Editing a minibinder against a DUF4352 domain-containing protein

The starting design was an 80-residue helical minibinder, lying across the N-terminal helix and nearby strands and loops of a DUF4352 domain-containing protein from a Gammaproteobacteria bacterium. All structures and binding outcomes here were computed, not measured.

Target: MSRHTMYLIVALSLLSACAIAPKPGNALPAIDIKGIRDLADGPFLLDFLAIKGGTEDRVVLEFETGAPAQRLSRVVLKIHVNNLDEGGETGVIDIYAFTGDGKANAEDFDAGQRIAQVEAPANGAVRVDVTEVFLAAMEAGEKFIGLRLSTATGDRYFFGPIANLPDPTLRKRYGD

Starting design: HKKEVEALIEGGKADPFAHSVIGALLRNGEKISVKDAEEAIDFAKEMLKETKKKRTKSLSKDAIEIAEITLKKQKKKEAQ

The predicted pose of the binder on its target:
């Protein structure tokens, strides 16, 4: 590839990545999101969001817990994902929950307990009910909840602006 | 757009070219020709060979892998 062609690709890519923003409604955006990759000298932060088994890429999200628990009826993690058609079989996304501190850190690479395991499309969206763990965090008086995405499969899944997708978000529902 | 790219590079983004190849392939893969995918592979292999940084090597390997997937898809598409 010529250097001219590569500079054009770089410019187009950076513009596209900056243009995508989630549209709020009942959406609760993360206050911090990071991709994390594990190498032999320890985990480090990525500039994009991906999960992959084998090379052990993971995504960590931090959310504020906010409003009193008795008014929330449902909290759903909405994930838009692109697998790049790397696999022909159904992929799996594991979701872990942990006590957050408001910051997605490289040390969160192994954080938490698994709360769900969901099938992931090659390209599309999935919804994961996280009401129980969100309310538990609120009842414990925690200001933040951390969620970590990973996969045991060798397939790679991309999220957020790198893939022209919205970031993963929480959707809150109040009332009865 | 050149100023925005230069600002990101100067802002300490470690590997703007490898990251940008990944992004371009993800966003434009259906539109990238076989020739462009082969050039992306060659570029990423050159970065992999020349860099001493573990993080750049890791990103360059990603760029190669994604470009090879893209190339395979484009070859299938052009054969149909």
């Amino acid at each position: 590839m010529s250097r001219h062609t590569m500079y054009l690709i770089v410019a187009l890519s950076l513009l596209s990545a900056c243009a995508i923003a989630p549209k709020p409604g009942n959406a609760l955006p993360a206050i911090d999101i990071k991709g994390i990759r594990d190498l032999a000298d320890g985990p480090f932060l990525l500039d994009f969001l991906a999960i992959k088994g084998g090379t052990e890429d993971r995504v960590v999200l931090e959310f504020e817990t906010g409003a009193p628990a008795q008014r929330l009826s449902r909290v759903v993690l909405k994930i838009h994902v692109n697998n790049l058609d790397e696999g022909g079989e159904t992929g799996v996304i594991d979701i872990y929950a942990f006590t957050g501190d408001g910051k997605a850190n490289a040390e969160d690479f192994d954080a938490g307990q698994r709360i769900a395991q969901v099938e992931a499309p090659a390209n599309g969206a999935v919804r994961v009910d996280v009401t129980e763990v969100f309310l538990a965090a609120m009842e414990a008086g925690e200001k933040f909840i951390g969620l970590r995405l990973s996969t045991a499969t060798g397939d790679r899944y991309f999220f957020g602006p790198i893939a022209n997708l919205p970031d993963p978000t929480l959707r809150k529902r109040y009332g009865d | 757009h050149k100023k925005e790219v230069e600002a990101l590079i100067e802002g300490g983004k470690a590997d703007p070219f490898a990251h940008s190849v990944i992004g371009a392939l993800l966003r434009n893969g259906e539109k990238i020709s076989v020739k462009d995918a082969e050039e992306a592979i060659d570029f990423a292999k050159e970065m992999l060979k020349e860099t001493k940084k573990k993080r750049t090597k890791s990103l360059s390997k990603d760029a190669i892998e994604i470009a090879e997937i893209t190339l395979k898809k484009q070859k299938k598409k052009e054969a149909q």

On the binder's second helix, Leu26 nestled against target Leu84, Phe158 and Ile162, while Arg27 hydrogen-bonded to the target backbone at Ser13, Pro161 and Ile162. On its fourth helix, Lys54, Asp62 and Glu65 formed salt bridges. Each new design was made from the best so far, called the parent, and compared with it. Edits always refer to binder positions.

The first design combined L26F, R55K and E65F, and ranked far worse. It had no reliable pose. Phenylalanine could not keep Glu65's salt bridge to target Arg156, and a ring may have crowded Leu26's site, but neither edit was tested alone.

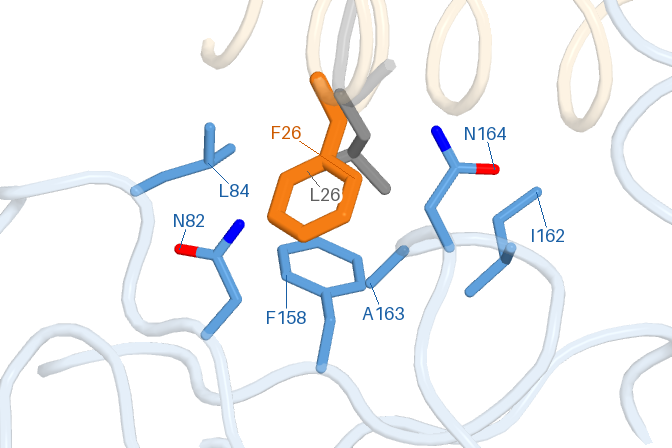
L26F overlaid on the parent's pose near target Leu84, Phe158 and Ile162, with the old side chain gray, the new one orange and target residues blue. Here and below, any dashes link polar atoms that lie close in one sampled model; the text counts only contacts that most of the models share.

Together, R27F, A40L and R55K were predicted to impair binding severely, and the binder's placement became uncertain. Binder Ala40 had made no lasting contact. The clearest chemical loss was Arg27, since a phenyl ring cannot donate hydrogen bonds to the target backbone.

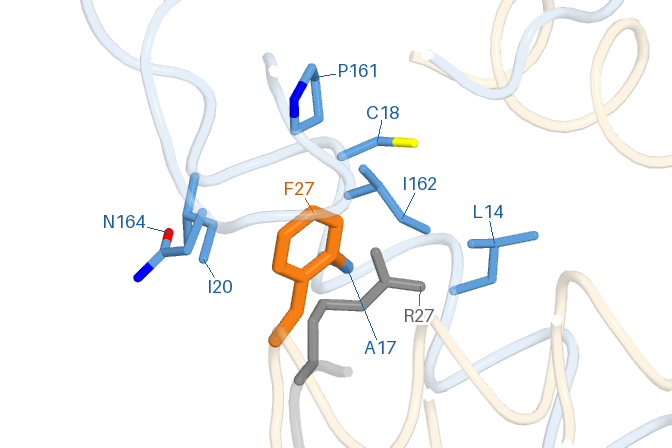
R27F near target Pro161, Ile162 and Asn164.

With L26S and R55P, computed binding went down sharply, again without a trustworthy pose. Serine offers little to Leu26's hydrophobic partners in the target. Proline, replacing an arginine that rested on target Phe44, may also have disrupted the fourth helix.

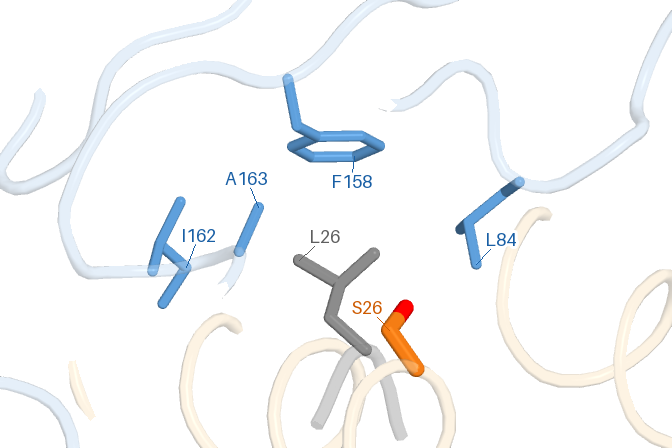
L26S overlaid on the parent's pose near target Leu84, Phe158 and Ile162.

The pair K54E and R55K ranked better and became the parent. Binder Lys55 still lay against target Phe44, while Glu54 gave up the salt bridge to target Asp41 and only grazed it and Leu39. Binder Ser58 gained contact with target Leu39, and Arg27 with target Ile162. The salt bridge was evidently dispensable, though the contacts did not clearly explain the gain.

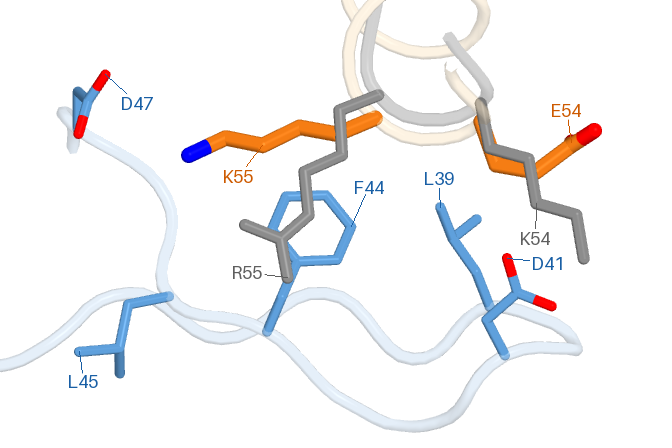
K54E and R55K near target Leu39, Asp41 and Phe44.

A design with E4L, R27V, D36H and F43W was expected to be a much weaker binder. No dependable pose emerged. Binder Glu4, Asp36 and Phe43 had contributed little contact in the parent, so suspicion fell on replacing Arg27 with a short side chain unable to hydrogen-bond to target Pro161 and Ile162.

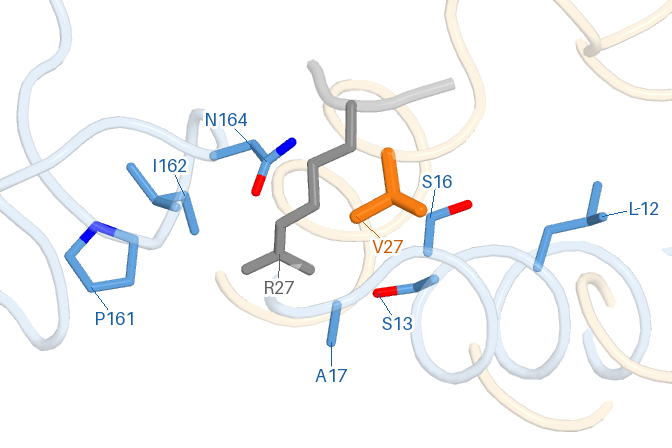
R27V overlaid on the parent's pose near target Pro161 and Ile162.

G23N, A40I and K55Q were jointly predicted to improve binding, and all were carried forward. Binder Asn23 settled against target Ile162, which glycine had hardly reached. Ile40 met target Ile9, a natural hydrophobic pairing, and Gln55 touched target Leu39 as well as Phe44. The binder also picked up hydrogen bonds to the backbone of target Met1, although its Ser58, Leu59 and Ile66 lost some packing. Better filling of gaps may explain the net gain.

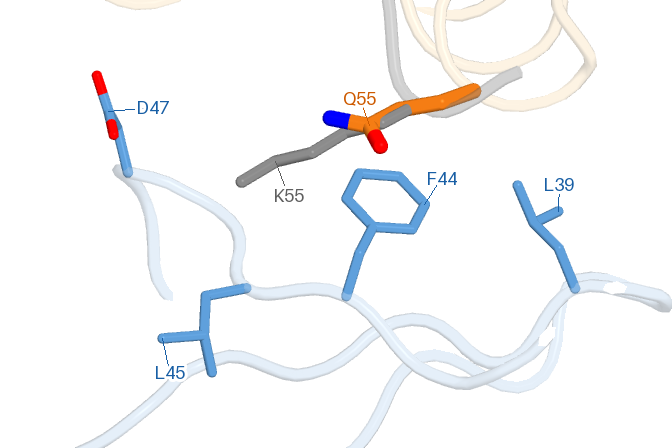
K55Q near target Leu39 and Phe44.

The combination of L26F, Q55R and I66V was predicted to be very harmful. Binder Phe26 touched target Leu84 but lost Phe48, Arg55 lost target Leu39, and the shorter Val66 no longer reached target Phe158. Binder Arg27 also lost its main-chain hydrogen bond with target Ile162. These edits seemed to loosen the fit in several places at once.

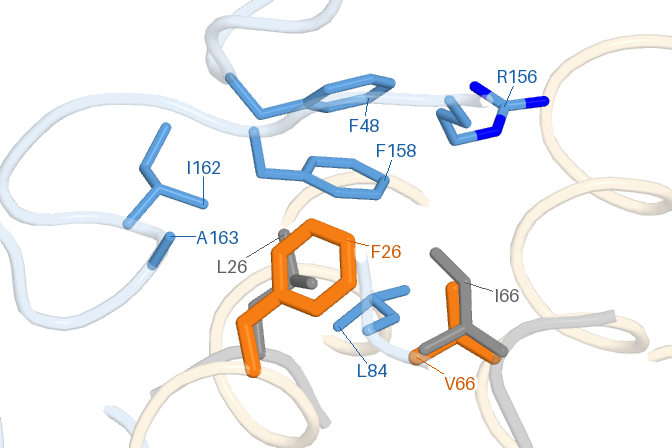
L26F and I66V near target Phe48, Leu84, Phe158 and Ile162.

I22N with K31S ranked worse. Both binder positions kept their partners, target Phe48 and Leu12 respectively, so the contacts alone did not account for the drop. Plausibly, small polar side chains covered these hydrophobic residues less well than isoleucine and the long carbon stem of lysine.

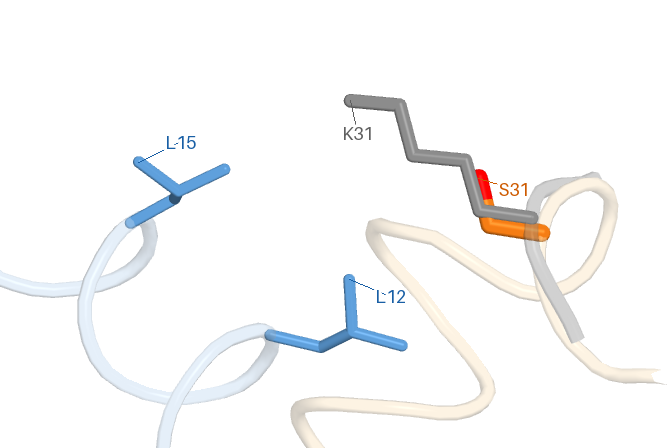
K31S near target Leu12 and Leu15.

Computed binding fell steeply with L26W, E39I and I69Y, and the binder shifted. Its Trp26 added contact with target Pro161, its Tyr69 with target Ile162, and its Lys72 formed a salt bridge with target Glu86. However, Ile39 could not make Glu39's hydrogen bonds to target Ser2 and Thr5, and the hydrogen bonds to target Met1 disappeared. The extra contacts apparently did not repay the loss of this polar anchoring.

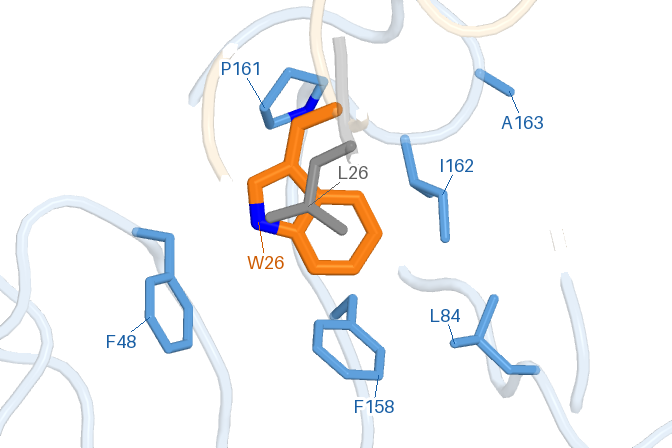
L26W near target Phe48, Phe158, Pro161 and Ile162.

The design carrying F17E, L26Q and R27Y was expected to be a weaker binder. Its pose also moved. Binder Gln26 hydrogen-bonded to the backbone of target Asp47 but left Phe48 and Phe158. Tyr27 rested on target Pro161 without Arg27's hydrogen bonds to target Ser13, Ile162 and Asn164, and Glu17 kept target Met6 but lost Met1. Putting polar groups where hydrophobic ones had fitted probably contributed.

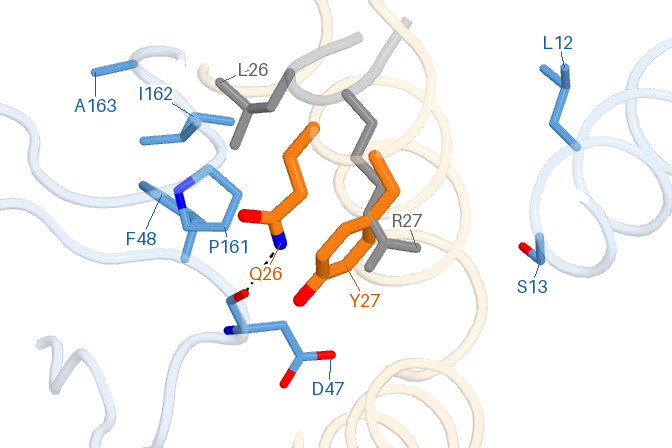
L26Q and R27Y near target Asp47, Phe48, Pro161 and Ile162.

N28R and D62Y were predicted to impair binding greatly, leaving no credible pose. In the parent, binder Asp62 had paired with target Arg37 and Arg156, salt bridges that a neutral tyrosine cannot form. Binder Asn28 had hydrogen-bonded to the backbone of target Leu12 and Leu15, so either edit could have mattered.

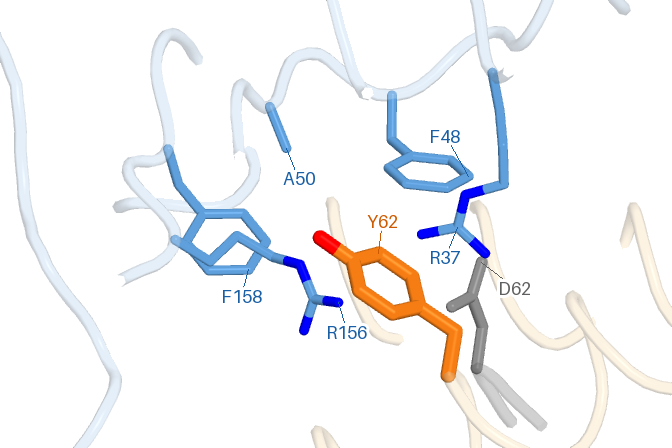
D62Y near target Arg37 and Arg156.

Computed binding went up with D15N, S20A, N28Y and A67G, and this design became the parent. Binder Tyr28 traded asparagine's hydrogen bonds for broader packing on target Leu12, Leu15 and Ser16, a largely hydrophobic surface suited to a ring. Binder Arg27 gained a hydrogen bond to target Asn164, while a few packing contacts elsewhere came and went. Positions 15 and 67 stayed clear of the target, and position 20 only brushed it. Tyr28 was thus the likeliest contributor, though it was not isolated.

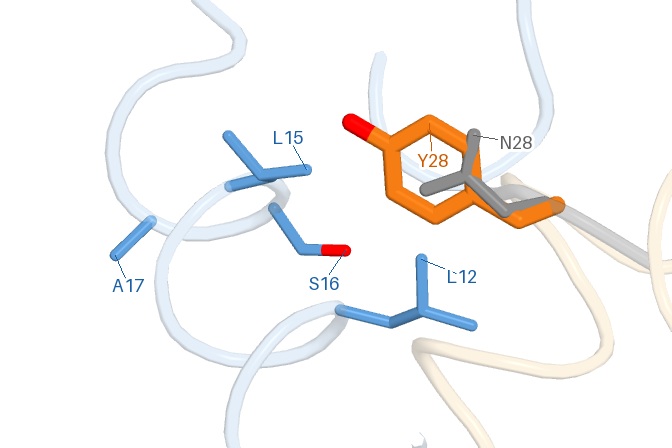
N28Y near target Leu12, Leu15 and Ser16.

Adding N23Q, E54I and I66N gave a design that ranked far worse. Its pose was too uncertain to read. Binder Glu54 had scarcely met the target, so likelier causes were a longer side chain where Asn23 had fitted against target Ile162, or a polar one where Ile66 had covered target Phe158.

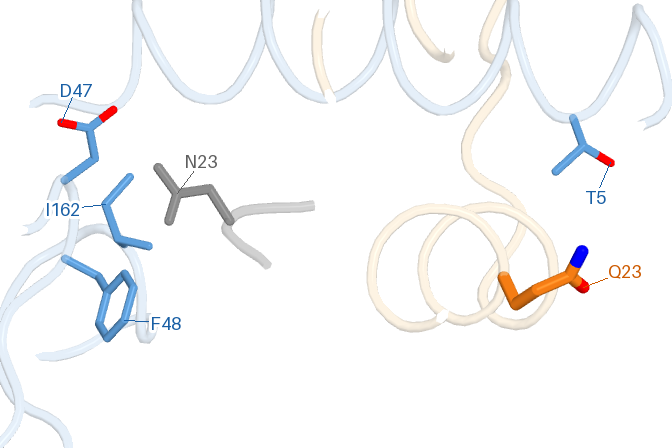
N23Q overlaid on the parent's pose near target Asp47, Phe48 and Ile162.

H19W and S58N were predicted to be strongly harmful. Binder Trp19 still touched target Asp47 and Phe48, but lost histidine's hydrogen bond to the Asp47 backbone and its contact with target Leu46. Asn58 lost serine's hydrogen bonds to target Arg37, and binder Leu26 and Arg27 also shed contacts. Both larger side chains seemed unable to reproduce a close polar fit.

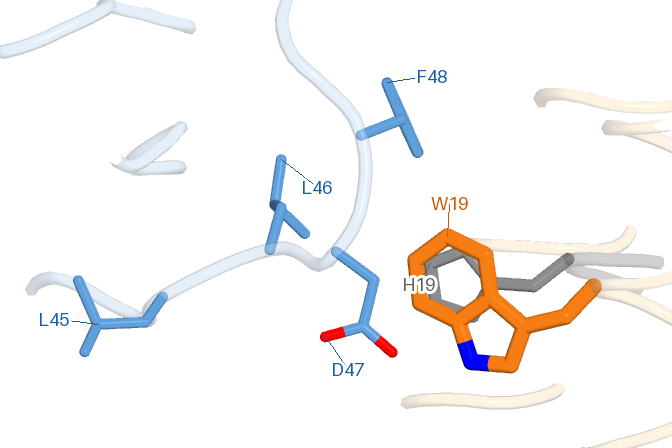
H19W near target Leu46, Asp47 and Phe48.

With L26F, K35Y and D36E, the design was expected to be a far weaker binder. Binder Phe26 again lacked leucine's contact with target Phe48, and neighbouring Arg27 lost its hydrogen bonds with target Ile162 and Asn164. Glu36 kept aspartate's charge but not its hydrogen bonds to target His4 and Thr5, suggesting that length mattered there. Binder Tyr35 only skimmed target Ser2.

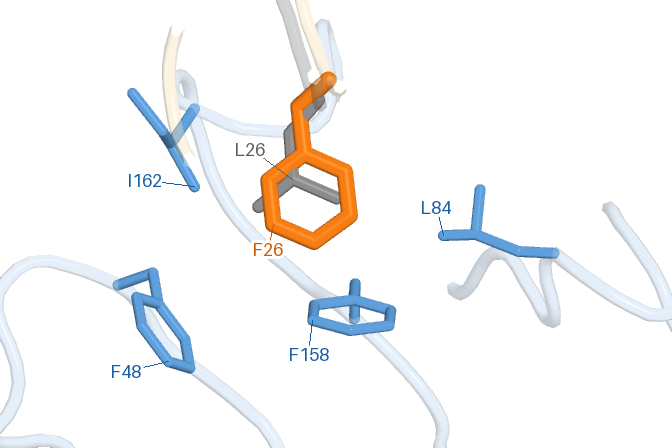
L26F near target Phe48, Leu84, Phe158 and Ile162.

The best design overall carried D15N, S20A, G23N, N28Y, A40I, K54E, R55Q and A67G. It ranked far better than the start, and its interface was predicted with confidence.

Final design: HKKEVEALIEGGKANPFAHAVINALLRYGEKISVKDAEEIIDFAKEMLKETKKEQTKSLSKDAIEIGEITLKKQKKKEAQ

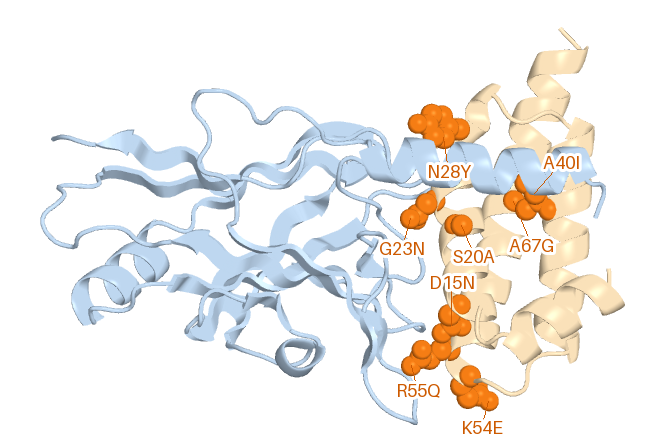
The whole final complex, with the target pale blue, the binder pale orange and side chains that differ from the start as orange spheres.

The predictions favored a hydrophobic centre held by well-fitted polar contacts, although edits always came in groups, so each position's role was inferred. At the centre, binder Leu26 met target Phe48, Leu84, Phe158 and Ile162, supported by binder Ile22, Asn23 and Ile66. Every design that made position 26 aromatic or polar ranked worse, as did every one that replaced Arg27, which hydrogen-bonded with target Ile162 and Asn164. Along the target's N-terminal helix, the predictions favored binder Tyr28 and Ile40 on the hydrophobic residues, and Asp36 and Glu39 on the polar ones.

Elsewhere they favored acidic side chains at binder positions 62 and 65 facing the target's arginines, compact hydrogen-bonding His19 and Ser58, and Gln55 against target Leu39 and Phe44, with no need for a positive charge at position 54. They argued against enlarging snug polar residues, stripping the groups that hydrogen-bond or pair with the target, and placing small or polar side chains on its hydrophobic centre.